User: The target is the Cell division control protein 24 OB domain-containing protein from Pentapetalae.

Target sequence: MQKILAWSDKFLAWHFGRALKTLLKLQGIGVRMEEICRVWLDQIEHCHVNTRFSHAVCGHFANETPCGFKCNFCHCNCDAEVMRTFHLKITIADESTKIFAWCTGQTATELLQISPDEFNVLSEEEQVMYPSSLESERFMVAILNCKRQGYGAGEDPTLENEGVSWEITRALKCE

Starting nanobody, numbered sequentially: QVQLVESGGGLVQPGRSLRLSCAASGYTGTIIYMAWYRQAPGKQRELVASIIGSKYPTYADSVKGRFTISRDNGKNTVYLQMNSLKPEDTAVYYCNVNVLKYWGQGTQVTVSS

Structure prediction before any mutation:
């Protein structure tokens, strides 16, 4: 059981076995390497805060059909149990630089400090304004270099990362 | 455990004012969403006003121009200034934090002559 308010830079770094890095130094890490950074949320645009339905059992996307939800991974019938999950893109910053990153699932919920169901209850006006209210909130984050060899305007728009090279895989709010 | 303490309710005559307060305790960090809801007898609980951060208030149409929501971010306290009260404003008023997640016990506001 993780107690987000009880975690510190020391505990998170110890857990991953790594010292904290600045965002600027991420440029030197290898593909699929992961580092821990202390950051603040610099910019979140409403158009980058999305929700999708995911299969409750396996976490993969589920599509709504006339008879129910169907998981794209399990290839189940139209009876998949689903939950709403975030798909988020944000700019994070530290004193060295800013980077643009993506995340999904519980990590995105931690960064947004609101569940997907709660966000969906907000009025349209509130949904537009909510993301900007999070700017300057501070976190420790695990950041993965997920660069792929896909270039240019032809990138597949169905990819979860949409060509974004940095994934936030874990987030812990800090003070 | 997060606790919300409401105060400021009471019995008042039509046209008068009340100021409700709600202080959140047991929550570390900044609360992003704070709101006031109300429930009159026999009716469903309805949103009265909400505030996101310190500057994005919203209001139900029935209270616009009469009620003002505000907050003290340093103390996780939200306020509702209720002016020009009408008998129709009679209800139990509830403080809400984090979009339907945490609720106060409610404070009664009664507007009658």
């Amino acid at each position: 059981m993780q107690k987000i308010l009880a975690w510190s830079d020391k505990f998170l770094a110890w857990h991953f076995g790594r010292a904290l890095k600045t965002l600027l130094k991420l440029q030197g890490i290898g593909v699929r390497m992961e580092e821990i950074c202390r950051v603040w949320l610099d910019q979140i645009e409403h158009c980058h805060v999305n929700t999708r339905f995911s299969h409750a059992v396996c976490g993969h996307f589920a599509n709504e059909t006339p008879c129910g939800f169907k998981c794209n991974f399990c290839h189940c019938n139209c009876d998949a149990e689903v939950m709403r999950t975030f798909h988020l893109k944000i700019t994070i910053a530290d004193e060295s630089t800013k980077i643009f990153a993506w995340c999904t699932g519980q990590t995105a919920t931690e960064l947004l400090q609101i569940s997907p169901d709660e966000f969906n209850v907000l009025s349209e006006e509130e949904q537009v304004m909510y993301p900007s209210s999070l700017e300057s909130e501070r976190f420790m984050v695990a950041i993965l270099n997920c660069k792929r060899q896909g270039y240019g305007a032809g990138e597949d728009p169905t990819l979860e990362n949409e060509g974004v090279s940095w994934e936030i895989t874990r987030a812990l709010k800090c003070e | 455990q997060v606790q919300l303490v409401e105060s400021g309710g009471g019995l008042v005559q039509p046209g008068r004012s009340l100021r409700l307060s709600c202080a959140a305790s047991g929550y570390t960090g900044t609360i992003i969403y704070m709101a006031w809801y109300r429930q009159a007898p026999g009716k469903q609980r309805e949103l009265v006003a909400s505030i996101i951060g310190s500057k994005y208030p919203t209001y139900a149409d029935s209270v616009k121009g009469r009620f003002t929501i505000s907050r003290d971010n340093g103390k996780n306290t939200v306020y509702l200034q209720m002016n020009s009260l009408k008998p129709e404003d009679t209800a139990v008023y509830y403080c809400n934090v984090n979009v339907l997640k945490y609720w106060g016990q409610g404070t009664q506001v009664t507007v009658s002559s």

All structures and binding changes here are computed predictions, not measurements.

What happens with tyrosine in place of Ile52 and alanine in place of Gly53? In the nanobody's CDR2, Ile52 rests against target Glu126 and Tyr130, while Gly53 grazes Ser133.

Expert: Computed binding drops sharply, and the model cannot place the variant reliably. The added bulk may crowd the target's helix. The starting design remains the reference.

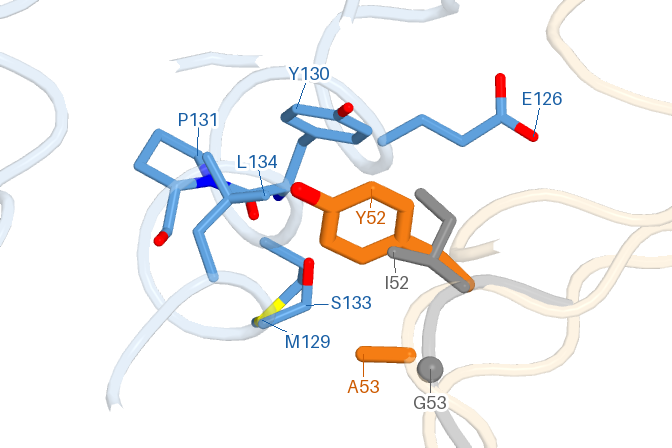
Tyrosine 52 and alanine 53 overlaid on the reference pose near target Glu126, Tyr130 and Ser133, with old side chains gray, new ones orange and target residues blue. Each close-up shows one of several predicted models, with close polar atoms joined by dashes; only those that persist from model to model count as bonds in the text.

User: What about phenylalanine in place of Tyr33 and proline in place of Lys101? Tyr33, in CDR1, touches target Leu122; Lys101, in CDR3, brushes Glu118.

Expert: The calculation strongly disfavors this pair and finds no dependable binding position. Losing a hydroxyl, losing a charge or constraining the backbone could each matter.

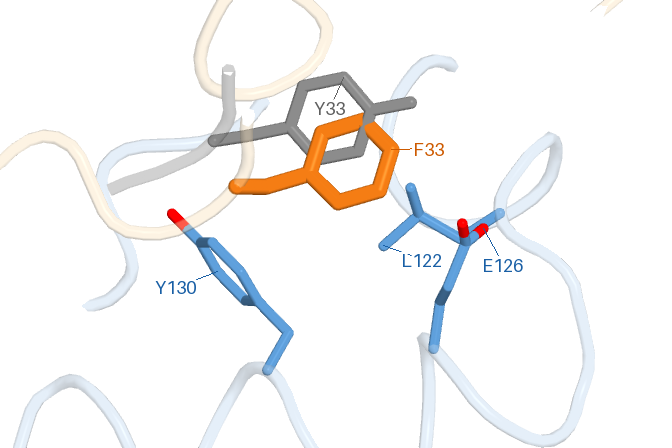
Phenylalanine 33 with target Leu122, Glu126 and Tyr130.

User: And isoleucine in place of Thr28, with glutamate in place of Leu100? Thr28 has no lasting target contact, while Leu100 leans on target Val121.

Expert: This is expected to be a much weaker binder, of uncertain orientation. Glutamate plausibly suits neither the nonpolar valine nor the acidic surface around it.

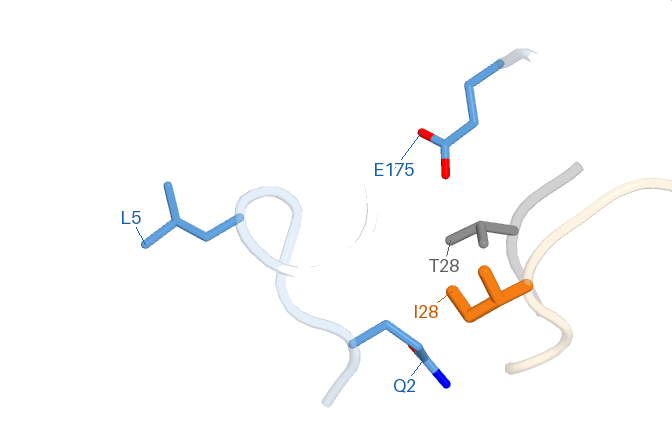
Isoleucine 28 with target Gln2, Leu5 and Glu175.

User: Suppose we put phenylalanine in place of Tyr33, beside target Leu122, and arginine in place of Tyr56, which lies against target Met129?

Expert: Computed binding goes far down, leaving the placement unresolved. Arginine may cover methionine less well than an aromatic ring does, though either mutation could be responsible.

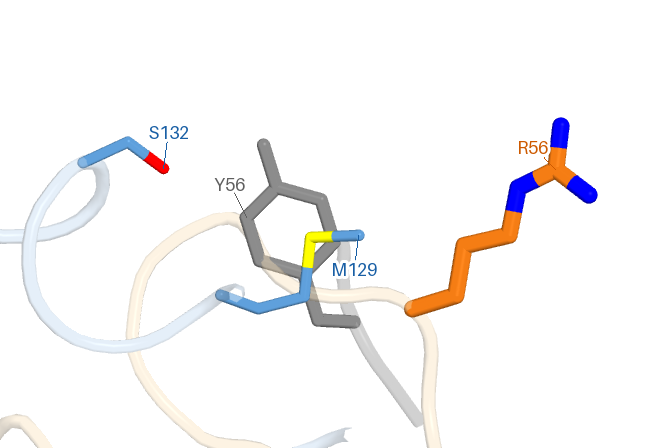
Arginine 56 overlaid on the reference pose near target Met129 and Ser132.

User: How about tryptophan in place of Tyr33, again at target Leu122, and asparagine in place of Ser50, which hydrogen-bonds to target Glu126?

Expert: They are expected to reduce affinity greatly, and no trustworthy complex emerges. Both side chains grow, perhaps beyond the room available.

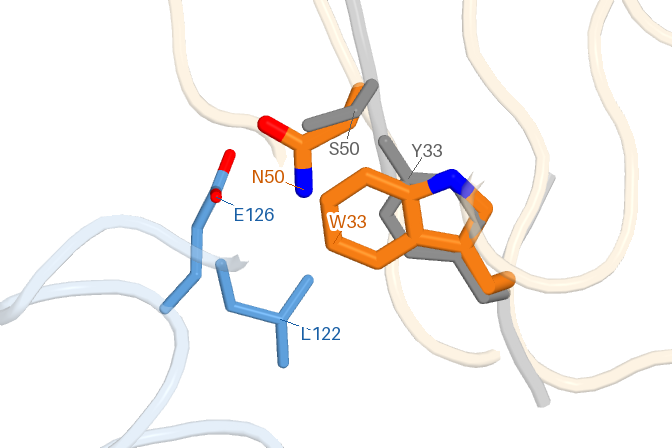
Tryptophan 33 and asparagine 50 with target Leu122 and Glu126.

User: What of histidine in place of Ser50 and tyrosine in place of Lys101? The serine bonds to target Glu126, and the lysine skims Glu118.

Expert: The variant is heavily disfavored by the calculation, which cannot settle how it sits. A bulky ring may be unable to reproduce serine's short hydrogen bond.

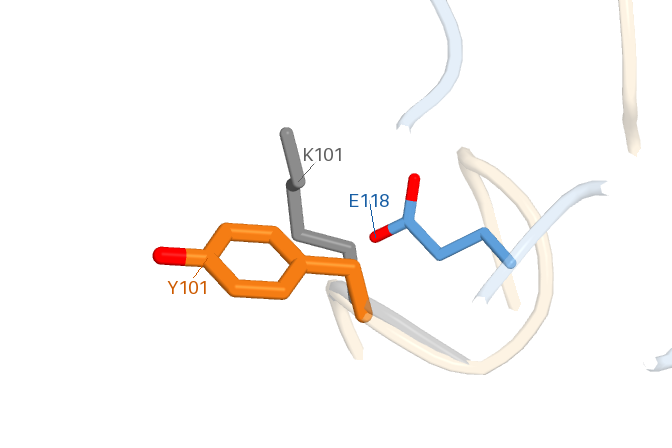
Tyrosine 101 overlaid on the reference pose near target Glu118.

User: Consider lysine in place of Thr30 and asparagine in place of Ile32. Thr30 lightly touches target Gln113, Glu137 and Lys173; Ile32 nestles against Tyr130 and Leu134.

Expert: Computed binding is essentially unchanged, so the reference stays. Lys30 forms a salt bridge with target Glu137, while Asn32 and Tyr33 hydrogen-bond to target Gln113 and Glu126, respectively. These polar gains may merely offset the lost hydrophobic packing.

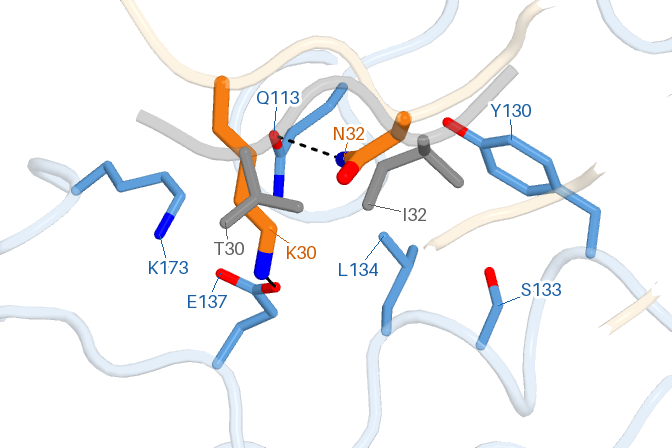
Lysine 30 and asparagine 32 with target Gln113, Tyr130, Leu134 and Glu137.

User: What about arginine in place of Ile52, which meets target Glu126 and Tyr130, and lysine in place of Asn98, which just reaches Glu118?

Expert: A far weaker binder is expected, with no clear docking arrangement. Despite the nearby target glutamates, long positive side chains may simply not fit.

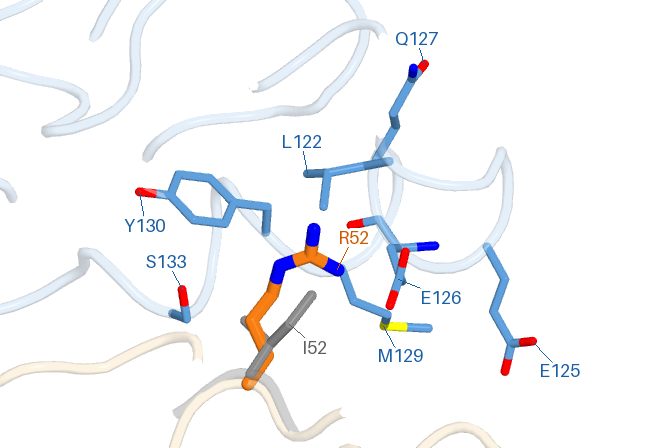
Arginine 52 overlaid on the reference pose near target Glu126, Met129 and Tyr130.

User: And leucine in place of Thr28, which lacks a stable contact, with tyrosine in place of Ile52, against target Glu126 and Tyr130?

Expert: Computed binding falls steeply, and the pose is unreliable. Both variants carrying Tyr52 behave this way, suggesting limited space, although neither isolates it.

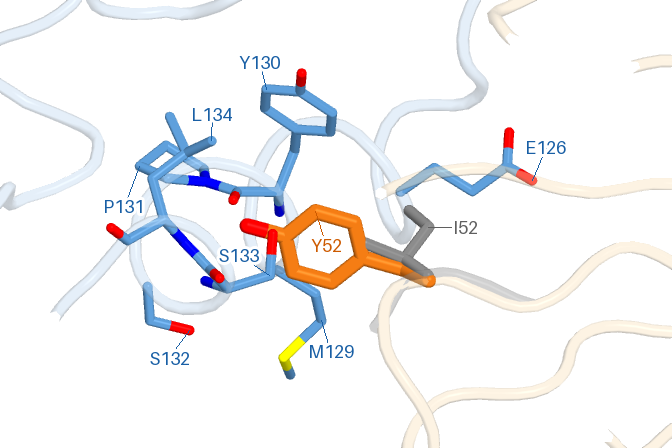
Tyrosine 52 overlaid on the reference pose near target Glu126, Tyr130 and Ser133.

User: How do asparagine in place of Tyr33 and glutamate in place of Thr58 fare? Tyr33 contacts target Leu122; Thr58 touches and hydrogen-bonds to Glu126.

Expert: The calculation disfavors them by a wide margin and offers no credible complex. Glu58 would probably repel target Glu126, and asparagine lacks tyrosine's packing surface.

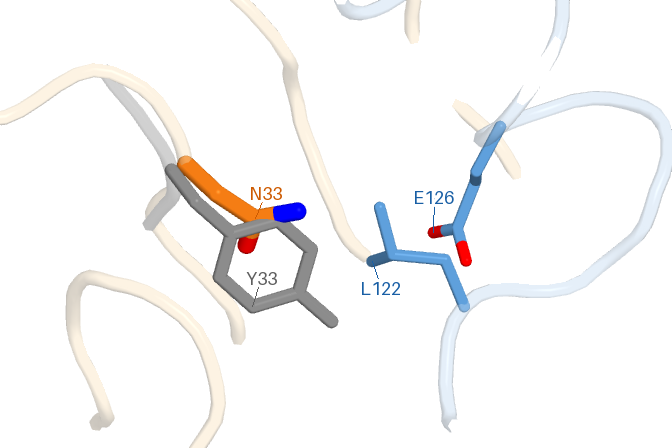
Asparagine 33 overlaid on the reference pose near target Leu122 and Glu126.

User: What about histidine in place of Ser50, the partner of target Glu126, and asparagine in place of Tyr56, which covers target Met129?

Expert: This is expected to reduce affinity severely, with the nanobody's position left in doubt. Crowding at 50 or lost aromatic packing at 56 could explain it.

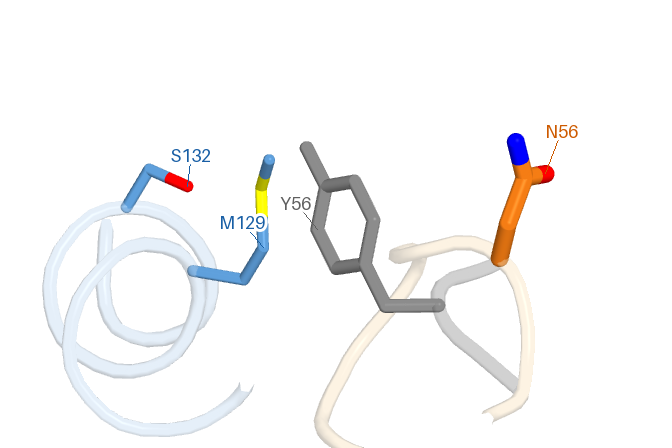
Asparagine 56 overlaid on the reference pose near target Met129 and Ser132.

User: Suppose we put threonine in place of Pro57 and glycine in place of Asn98? Pro57 makes no persistent contact, and Asn98 grazes target Glu118.

Expert: Computed binding goes up, and this variant becomes the reference. Thr57 only brushes target Glu125 and Met129, and Gly98 still grazes Glu118. Elsewhere, Tyr33 gains packing and a hydrogen bond with target Glu126, and Tyr56 reaches target Ser132. Ile32 lets go of target Leu134, and Thr58 loses its hydrogen bond to target Glu126. The benefit seems indirect, perhaps from a freer backbone letting the loops resettle.

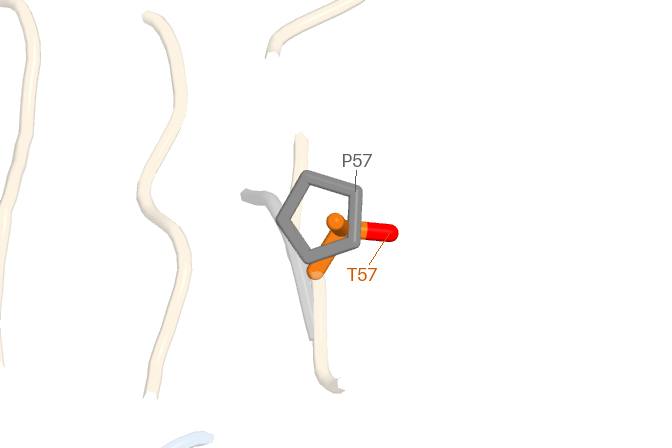
Threonine in place of Pro57, with no target residue close enough to draw.

User: From there, what about asparagine in place of Gly53, at the edge of target Ser133, and threonine in place of Leu100, against target Val121?

Expert: The pair is expected to enhance affinity and is carried into the reference. Asn53 sits against target Ser133 and hydrogen-bonds to its backbone and to Glu137, while Thr100 keeps the Val121 contact. Lys55 now also touches target Ser133 and bonds to the backbones of Ser133 and Glu135. This polar network plausibly anchors CDR2, though neither mutation is tested alone.

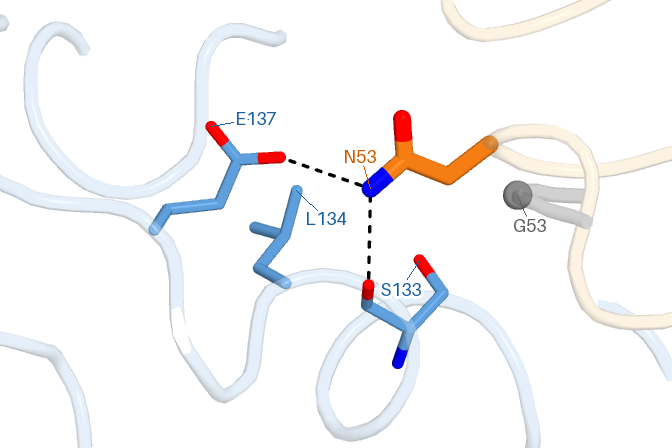
Asparagine 53 with target Ser133, Leu134 and Glu137.

User: And glutamine in place of Lys55, with asparagine in place of Thr100? Lys55 holds the target backbone at Ser133 and Glu135, and Thr100 touches Val121.

Expert: A weaker binder is expected. Gln55 only skims target Ser133, and Asn100 keeps no stable contact, although Val99 picks up target Ile114. Glutamine may lack lysine's reach, and asparagine the nonpolar surface that valine suits.

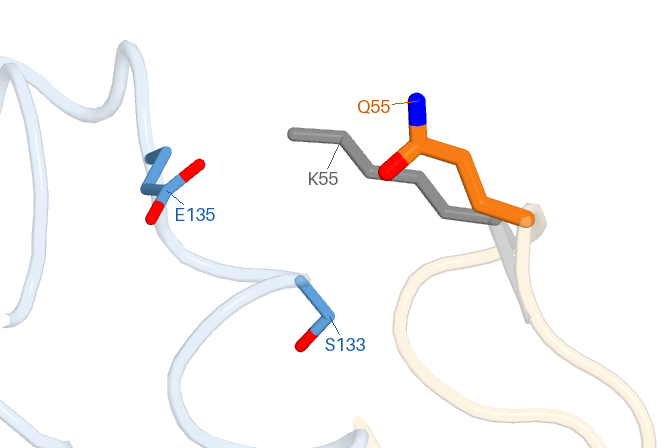
Glutamine 55 with target Ser133 and Glu135.

User: What of valine in place of Ile52, beside target Glu126 and Tyr130, and tyrosine in place of Gly98, which brushes Glu118?

Expert: Computed binding goes down substantially. Val52 touches target Tyr130 and Ser133 but loses Glu126, Tyr98 merely grazes target Gln113 and Glu118, and Thr58 slips off target Met129. Valine may underfill the site, while tyrosine adds bulk with little contact.

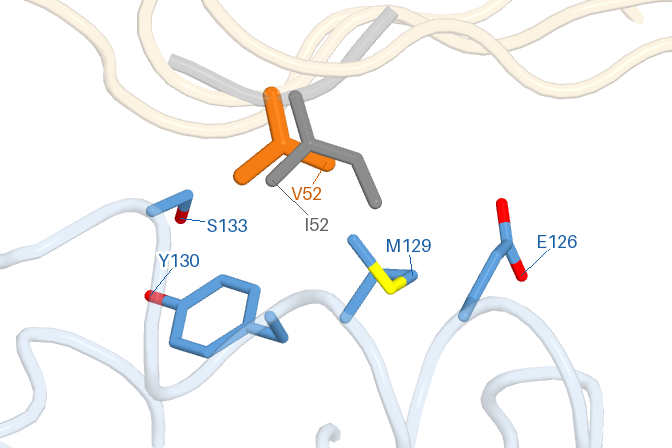
Valine 52 with target Glu126, Tyr130 and Ser133.

User: How about asparagine in place of Ser50 and glycine in place of Thr58? Ser50 hydrogen-bonds to target Glu126; Thr58 now lies along Glu125, Glu126 and Met129.

Expert: The calculation strongly disfavors this variant. Asn50 preserves the hydrogen bond and Ile32 regains target Leu134, but Gly58 makes no lasting contact. Losing threonine's packing is a likely cost, though asparagine may contribute.

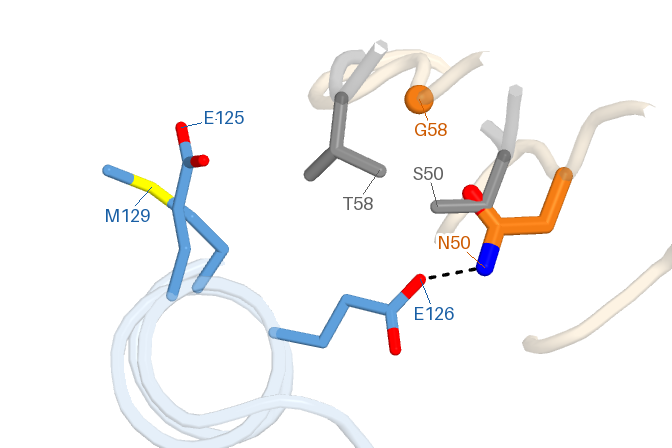
Glycine 58 and asparagine 50 with target Glu125, Glu126 and Met129.

User: And arginine in place of Ile32, with isoleucine in place of Val99? Ile32 contacts target Gln113 and Tyr130; Val99 contacts Glu118, Val121 and Leu122.

Expert: This is expected to be a much weaker binder. Arg32 hydrogen-bonds to target Gln113 and the Ser133 backbone, touches Leu134 and forms a salt bridge with Glu137, but it leaves Tyr130 and approaches the positive Lys173. Ile99 trades target Glu118 for Ile114. Asn53 loses its bond to target Glu137, and Lys55 releases target Ser133 while gaining a salt bridge with Glu135. Arginine seems to compete with the CDR2 network, so new contacts need not add up.

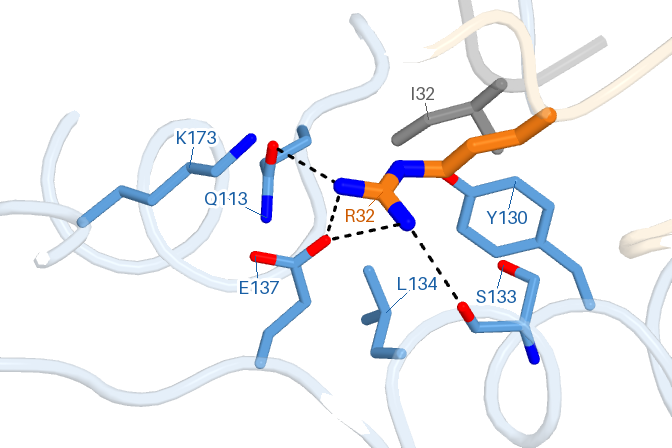
Arginine 32 with target Gln113, Ser133, Glu137 and Lys173.

User: What about tryptophan in place of Tyr33 and arginine in place of Tyr56? Tyr33 touches target Leu122 and bonds to Glu126; Tyr56 spans Met129, Ser132 and Ser133.

Expert: Computed binding plunges, and no reliable arrangement is found. Tyrosine's combination of ring and hydroxyl may be hard to replace at either site.

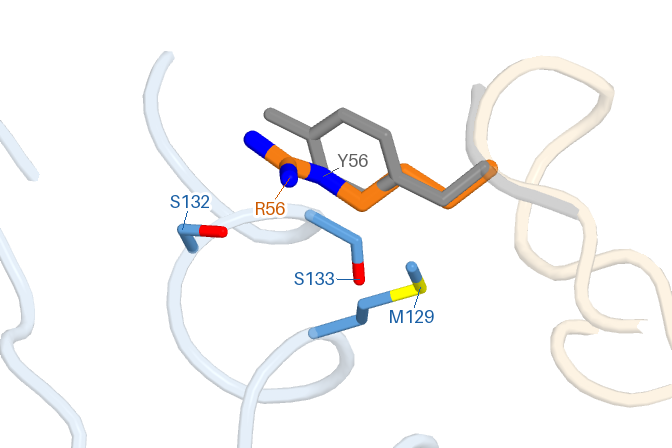
Arginine 56 overlaid on the reference pose near target Met129, Ser132 and Ser133.

User: Which design comes out best overall?

Expert: The reference carrying Asn53, Thr57, Gly98 and Thr100 is predicted to bind far better than the start, with a confidently modelled interface.

Its sequence: QVQLVESGGGLVQPGRSLRLSCAASGYTGTIIYMAWYRQAPGKQRELVASIINSKYTTYADSVKGRFTISRDNGKNTVYLQMNSLKPEDTAVYYCNVGVTKYWGQGTQVTVSS

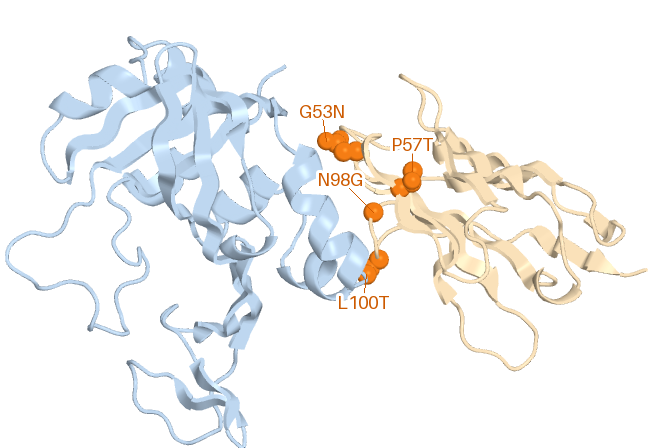
The whole final complex, with the target pale blue, the nanobody pale orange and side chains that differ from the start as orange spheres.

User: What does this target want from a binder?

Expert: The predictions favor close packing along an acidic, partly hydrophobic helical surface. Target Glu126 is central, accepting hydrogen bonds from the nanobody's Tyr33 and small Ser50. Medium-sized aliphatic residues, Ile32 and Ile52, meet target Tyr130, while aromatic Tyr56 and compact Thr58 cover target Met129. In CDR3, small branched Val99 and Thr100 suit the target's Val121 and Leu122 patch, and Lys101 pairs with target Glu118. Hydrogen-bond donors Asn53 and Lys55 hold the target's stretch from Ser133 to Glu137, and Thr57 with Gly98 may help the loops settle.

Because mutations come in pairs, individual effects remain inferences. Still, the predictions argue against replacing either interface tyrosine, resizing Ile52, enlarging positions 50 or 98, removing the side chain at 58, putting glutamate at 58 or 100, and adding arginine at 32, where it appears to disturb existing hydrogen bonds.